The target is phenol hydroxylase from Gammaproteobacteria, possibly just one domain of it.

Target sequence: MMVNSNVESDEPIKQAHFVHVTGILKNKFVEFDYSIGTPTLYVELVLPFKQFRQFCIKHDVEELTTEQQHEVELDKLKWRHGQLD

Starting binder sequence: NEAFRRIREEFNEKAEELLRAAESGGASEEEIERLRREIERLEKLFEIALEAIEEVIRENEDESGPPFYLRFRGPNFQITFYLNL

A model of the two together, with the target as the first chain:
């Protein structure tokens, strides 16, 4: 009987790191959304220009596609639920 | 260093509050488990964001950096932390 199952224990699962620039703050800082794997679950970050570039290189980030940006914007319209501060 | 530890503790507290609020609001077991997985992903984003901010502070130790806050967003929640550094 074939017993070698489809266990892929040695396959690395690499998730994409996404960045979406949302603004420039005080003419010094880049405001952006950062996510891993799922663009609709993200953290908002603010970094100086130089550190933002280094961050993008370090994490080998990808920019959101137009379709992903629309998906995120639709989610933002729905997020008022369960807000914590 | 102590500020970063306090902020990590605050993240954990807010994550627990989010879970308790969902339970109190009548969320199903499936909805709670999904939220728990989202929080685990947020923990990863949180640690990466703190590391990036720590690097900014280290490189500009005598000057004020960007405004420091972290804001996390998911499909049905938002959590904001203000960093007083």
């Amino acid at each position: 009987m074939m017993v070698n199952s489809n266990v892929e224990s040695d396959e690395p699962i690499k998730q994409a790191h996404f960045v979406h620039v949302t603004g420039i703050l005080k003419n010094k800082f880049v405001e952006f959304d950062y996510s891993i794997g799922t663009p609709t679950l993200y953290v908002e970050l603010v970094l100086p220009f130089k550190q933002f570039r280094q961050f993008c290189i370090k994490h080998d980030v990808e920019e959101l596609t137009t379709e992903q940006q629309h998906e995120v914007e639709l989610d933002k319209l729905k997020w008022r639920h369960g807000q914590l501060d | 260093n102590e500020a970063f530890r306090r902020i990590r503790e605050e993240f954990n507290e807010k994550a627990e509050e989010l879970l308790r609020a969902a339970e109190s609001g009548g969320a199903s077991e499936e909805e709670i488990e999904r939220l728990r997985r989202e929080i685990e992903r947020l923990e990863k984003l949180f640690e990466i964001a703190l590391e990036a901010i720590e690097e900014v502070i280290r490189e500009n130790e005598d000057e004020s950096g960007p405004p420091f806050y972290l804001r996390f967003r998911g499909p049905n929640f938002q959590i904001t932390f203000y960093l007083n550094l």

No binder here has been made or tested, and all structures and binding effects are computed predictions.

The first step changes the binder from L to D at position 42, E to L at 51 and F to A at 77. L42 and F77 rest against the target's L41, while E51 forms a salt bridge with its K58. Is predicted binding unaffected? No, it drops sharply, and no reliable complex emerges. Losing greasy cover and a charge pair together may be too much.

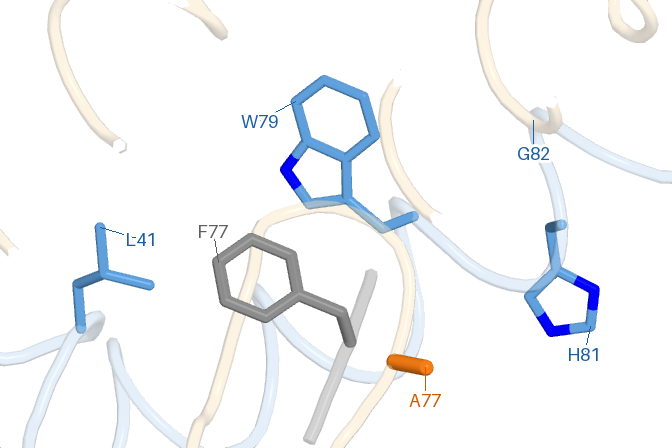
F to A at position 77 near the target's L41 and W79, with the old side chain gray, the new one orange and target residues blue. Each close-up shows one of several predicted models, with close polar atoms joined by dashes; the text goes by what most predictions agree on, which may be fewer bonds.

Are L to V at position 45, E to K at 59 and Y to D at 82 expected to increase affinity? Binder L45 lies across the target's Y34, S35, I36, Y42 and V43, E59 hydrogen-bonds to its Q51, and Y82 has no lasting contact. No, a decrease is expected. The shorter valine no longer reaches S35 or Y42, and lysine loses the hydrogen bond; either could matter.

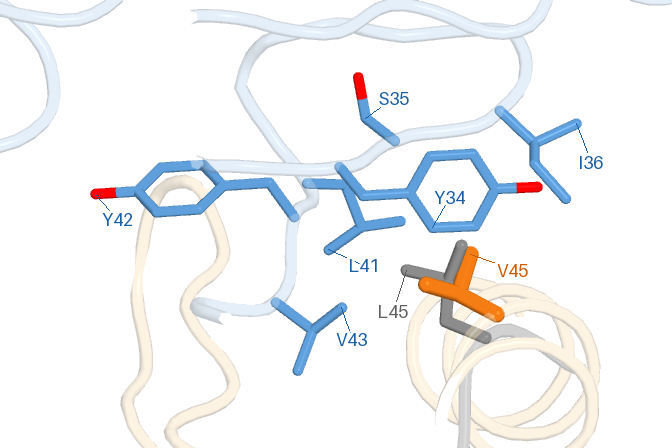
L to V at position 45, with the target's Y34, S35, I36, Y42 and V43.

Take the same central leucine and Q51-bonded glutamate, now with L to R at position 45 and E to R at 59. Is the prediction better, worse or a tie? Far worse, with no credible docking. Arginine's charge probably suits the largely nonpolar patch under position 45 poorly.

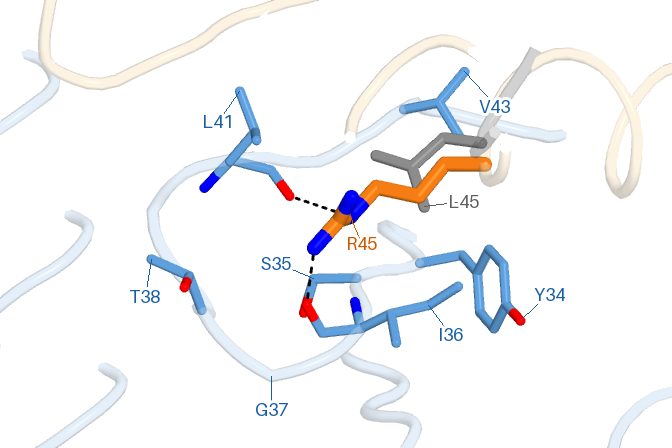
L to R at position 45, with the target's Y34, I36 and V43.

Would L to V at position 18, R to V at 41 and A to I at 52 likely compromise the hold? Binder L18 has no stable contact, R41 touches the target's L41 and hydrogen-bonds to its I36 backbone, and A52 meets its L47 and F55. Unlikely; the predicted hold stays about the same. V41 and I52 keep the nonpolar contacts, and the lost hydrogen bond seems dispensable.

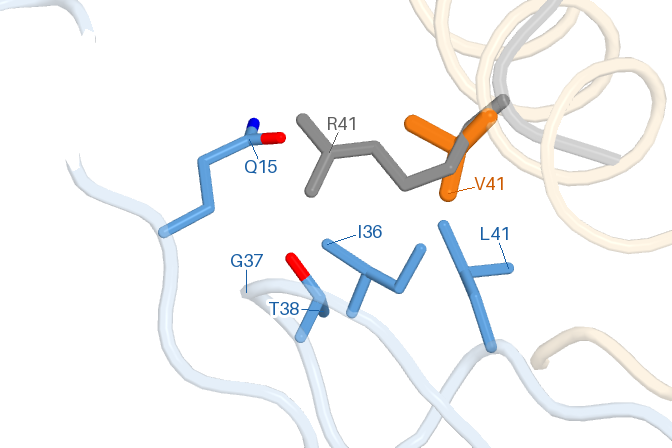
R to V at position 41, beside the target's I36 and L41.

Binder K44 grazes the target's I36. Binder R73 pairs backbones with the target's Y42 and salt-bridges to its E44, but sits near its positive K76. With K to L at position 44 and R to H at 73, is predicted affinity lower? No, it is higher, and this becomes the baseline. Leucine settles against I36, while histidine keeps the backbone pairing and hydrogen-bonds to Y42 and E44. Added packing and reduced repulsion may both help.

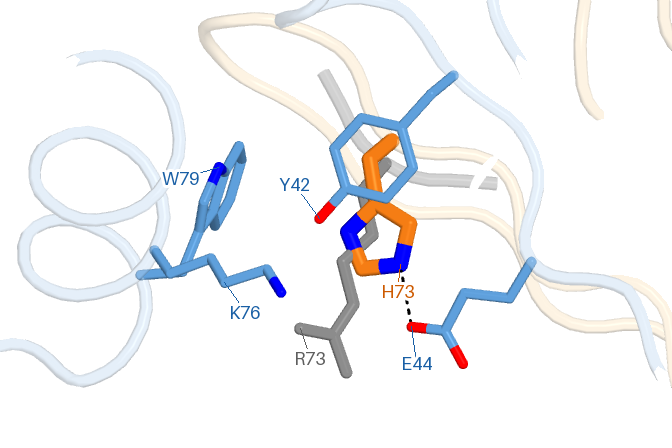
R to H at position 73, with the target's Y42, E44 and K76.

Would S to I at position 64 and T to V at 80, where neither old residue steadily touches the target, be a step backward? No, the prediction stands about still. I64 only brushes the target's F29 and V80 adds no contact, so the interface hardly changes.

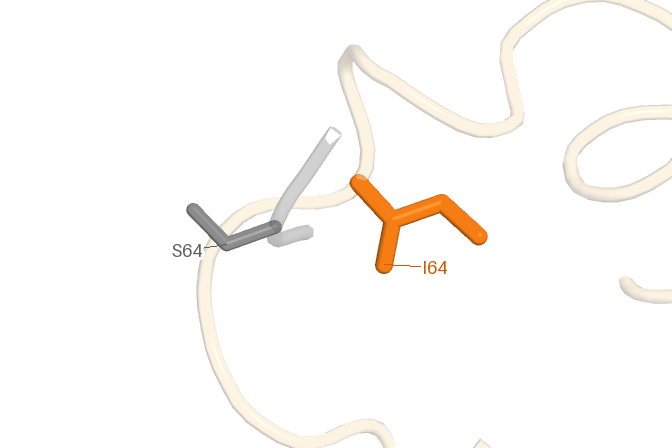
S to I at position 64, with the old binder overlaid on the new pose and no target residue close enough to draw.

Binder E38 touches the target's L41, A52 faces its L47 and F55, and E59 bonds to its Q51. Do E to D at position 38, A to D at 52 and E to K at 59 leave modelled binding unaffected? No, it falls steeply. D52 gains a salt bridge to the target's K58 and a hydrogen bond to its H59 but loses L47, and the Q51 bond goes. The new polar contacts may not repay burying a charge where isoleucine was tolerated.

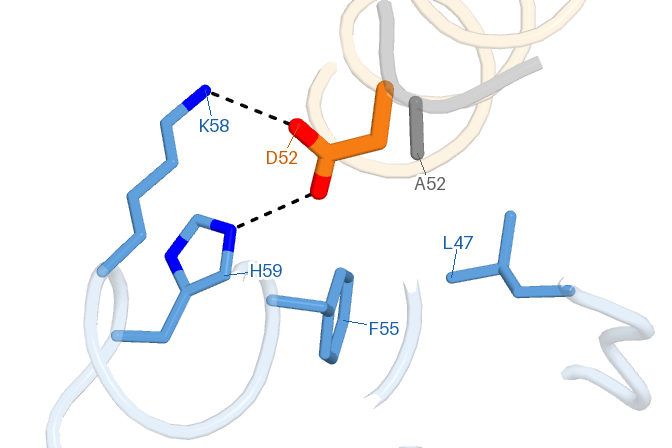
A to D at position 52, among the target's L47, F55, K58 and H59.

Are I to D at position 48, A to K at 49 and F to I at 72 expected to raise affinity? Binder I48 nestles against the target's Y34, F55 and H59, A49 against its L45, and F72 against its V43. No, a large decrease is expected, and the binder finds no dependable placement. Charges in the hydrophobic core are the likeliest cause.

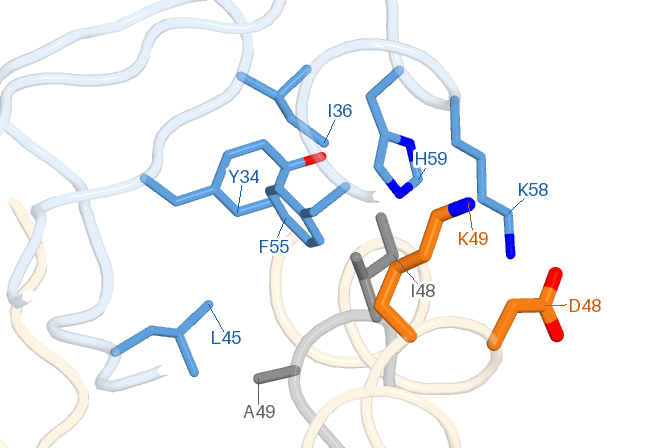
I to D at position 48 and A to K at 49, overlaid on the earlier pose near the target's Y34, L45 and F55.

Next come L to K at position 42, A to H at 49 and E to K at 59, whose old residues meet the target's L41, L45 and Q51 respectively. Better, worse or a tie? Far worse, by prediction. The binder shifts, H49 now meets the target's S35, I36 and V43, and K59 loses touch. Histidine may be too bulky for alanine's place.

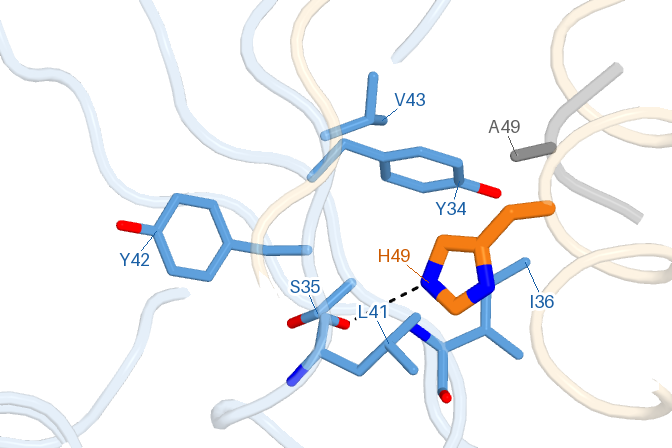
A to H at position 49 near the target's S35, I36 and V43, with the old binder overlaid on the new pose.

Binder L42 covers the target's L41, L70 skims its V43 to L45, and N76 skims its W79. Would L to E at position 42, L to Q at 70 and N to M at 76 likely compromise the hold? Yes, severely in the prediction. Yet E42 still touches L41, Q70 meets L45 and M76 meets W79, although binder Y69 loses a hydrogen bond to the target's E44. The contacts explain little; polar groups on a greasy surface may be the cost.

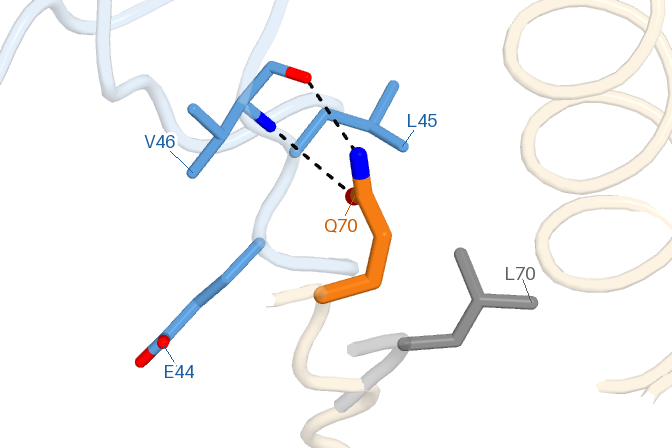
L to Q at position 70 near the target's E44, L45 and V46, with the old binder overlaid on the new pose.

Do E to F at position 38, R to L at 41 and P to T at 75 lower predicted affinity? Binder E38 and R41 flank the target's L41, R41 also bonds to its I36 backbone, and P75 lightly touches its W79 and other nearby residues. No, affinity is about the same. Both new hydrophobic residues still meet the target's L41, and T75 hydrogen-bonds to its D75. This rim appears tolerant.

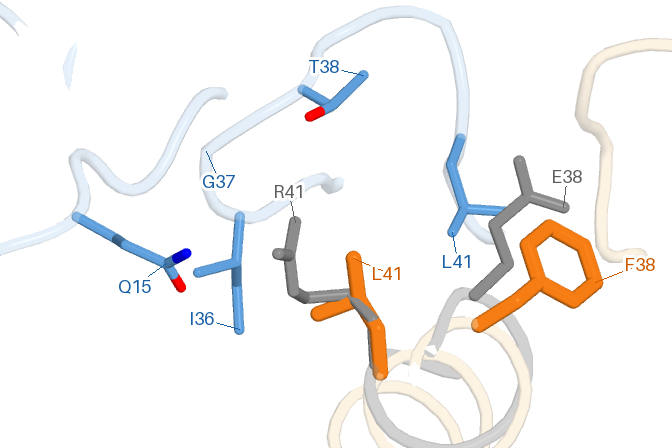
E to F at position 38 and R to L at 41, around the target's I36 and L41.

Binder R41 still bonds to the target's I36, E55 currently has no firm contact, and Y69 hydrogen-bonds to the target's E31 and E44. Would R to L at position 41, E to D at 55 and Y to F at 69 be a step backward? No, predicted binding barely moves. Those hydrogen bonds vanish, but leucine keeps the target's L41 and phenylalanine its V46, which may suffice.

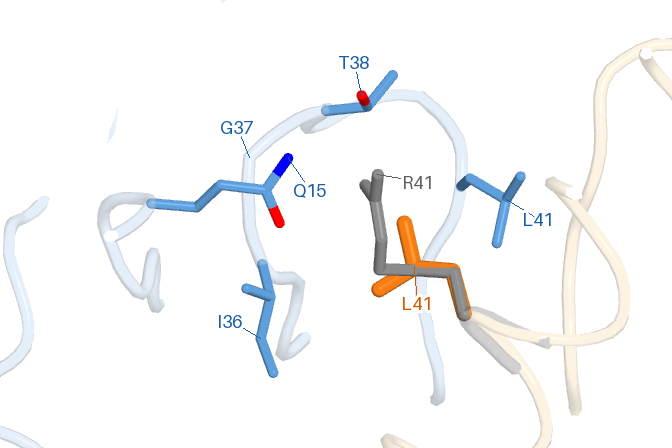
R to L at position 41, next to the target's I36 and L41.

Do V to H at position 56, E to D at 59 and H to E at 73 leave predicted binding unaffected? Binder V56 touches the target's P48 and Q51, E59 bonds to Q51, and H73 to its Y42 and E44. No, binding drops. Both Q51 contacts disappear, and E73 keeps the backbone pairing but loses histidine's other hydrogen bonds. It may also repel the target's E44.

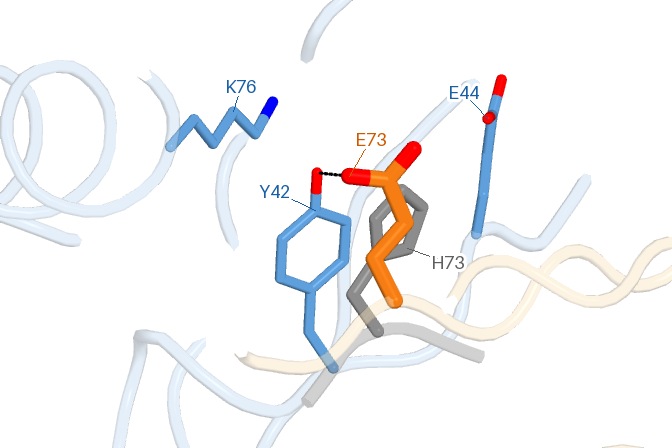
H to E at position 73, with the target's Y42, E44 and K76.

Binder R41 and L44 both contact the target's I36, and F72 its V43. Are R to N at position 41, L to G at 44 and F to L at 72 expected to increase affinity? Yes, an increase is expected, giving a new baseline. N41 preserves the backbone hydrogen bond, G44 loses contact, and L72 is joined on V43 by binder L70. The smaller residue at 72 may let the strand seat better, though no substitution is isolated.

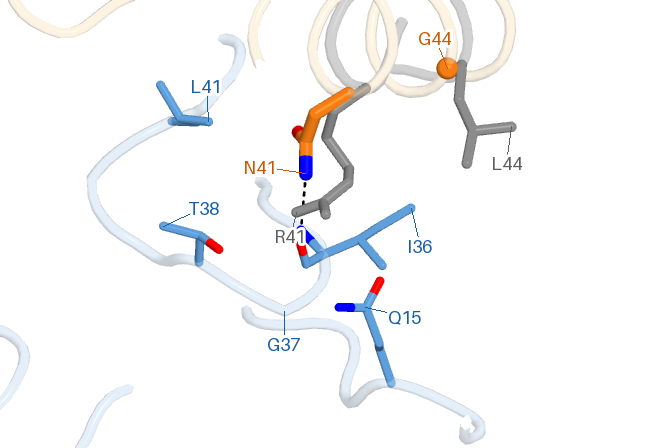
R to N at position 41 and L to G at 44, near the target's I36 and L41.

Binder N41 bonds to the target's I36, E55 now salt-bridges to its K58, and Y69 bonds to its E31 and E44. Are N to D at position 41, E to K at 55 and Y to R at 69 predicted to be better, worse or a tie? Roughly a tie. D41 loses its bond, K55 switches to the target's Q54, and R69 salt-bridges to both glutamates. Gains and losses may cancel.

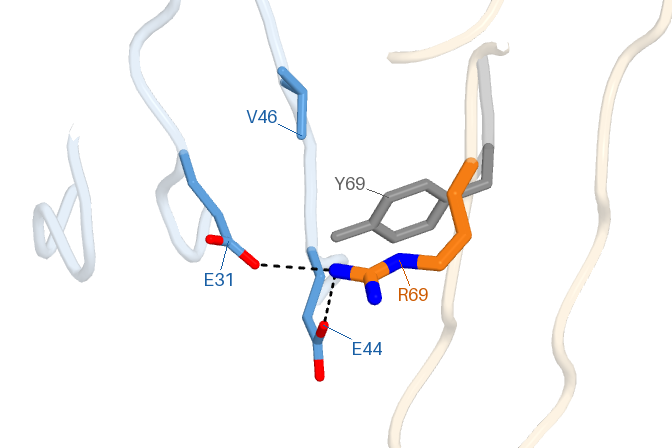
Y to R at position 69, with the target's E31, E44 and V46.

Would V to Y at position 56 and P to Y at 66 likely compromise the hold? Binder V56 leans on the target's P48 and Q51, and P66 on its F29 and V46. Unlikely; the modelled hold is much the same. Y56 keeps both partners while Y66 just grazes V46, suggesting room at this edge.

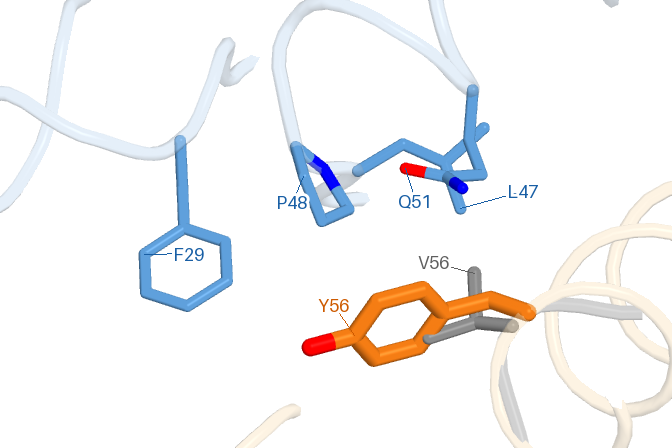
V to Y at position 56, near the target's P48 and Q51.

Binder G44 and S64 make no sustained contact, and N76 brushes the target's W79. Do G to L at position 44, S to I at 64 and N to G at 76 lower predicted affinity? No, it rises, and this becomes the baseline. L44 regains the target's I36, I64 stays clear, and binder P75 settles on W79, perhaps helped by glycine's flexibility. Since an earlier gain came with removing L44, its own share is uncertain.

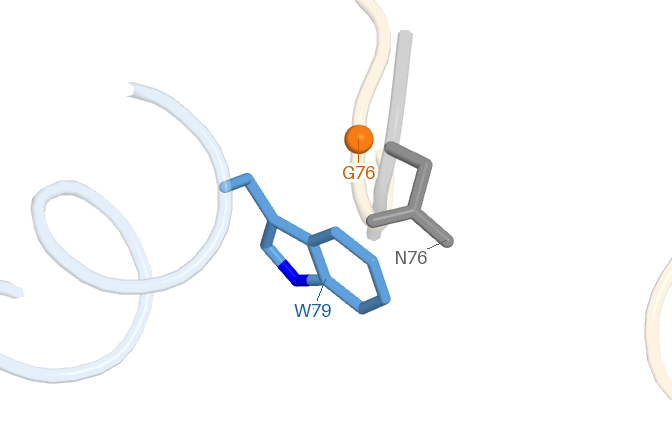
N to G at position 76, beside the target's W79.

This baseline is the best design overall, predicted to bind far better than the start: NEAFRRIREEFNEKAEELLRAAESGGASEEEIERLRREIENLELLFEIALEAIEEVIRENEDEIGPPFYLRLHGPGFQITFYLNL

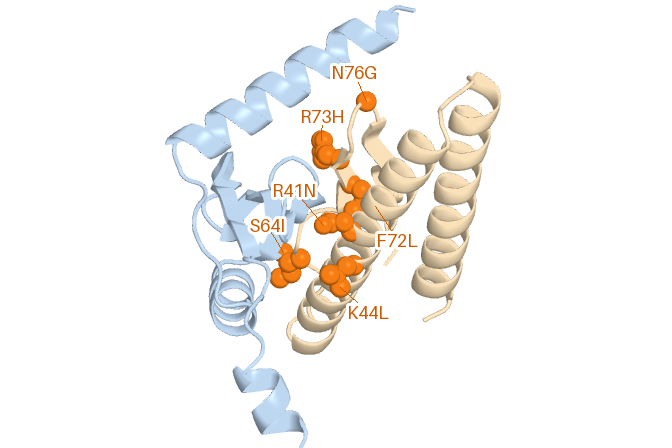
The final complex, with the target pale blue, the binder pale orange and side chains that differ from the start as orange spheres.

The predictions favor a hydrophobic helix face: binder L42 against the target's L41, L45 across its Y34 to I36, Y42 and V43, I48 against its Y34 and F55, a small residue at 49 and a nonpolar one at 52. Alongside, binder R71 and H73 pair backbones with the target's E44 and Y42, and leucines at 70 and 72 cover its V43. The favored design also has N41, L44 and G76, and keeps E59 bonded to the target's Q51; every variant replacing that glutamate fared worse, though always with other substitutions.

Binder positions 41, 55, 64 and 69 appear flexible. The predictions argue against charges at 42, 45, 48, 49 and 52, bulk at 49, and an acid at 73 beside the target's E44.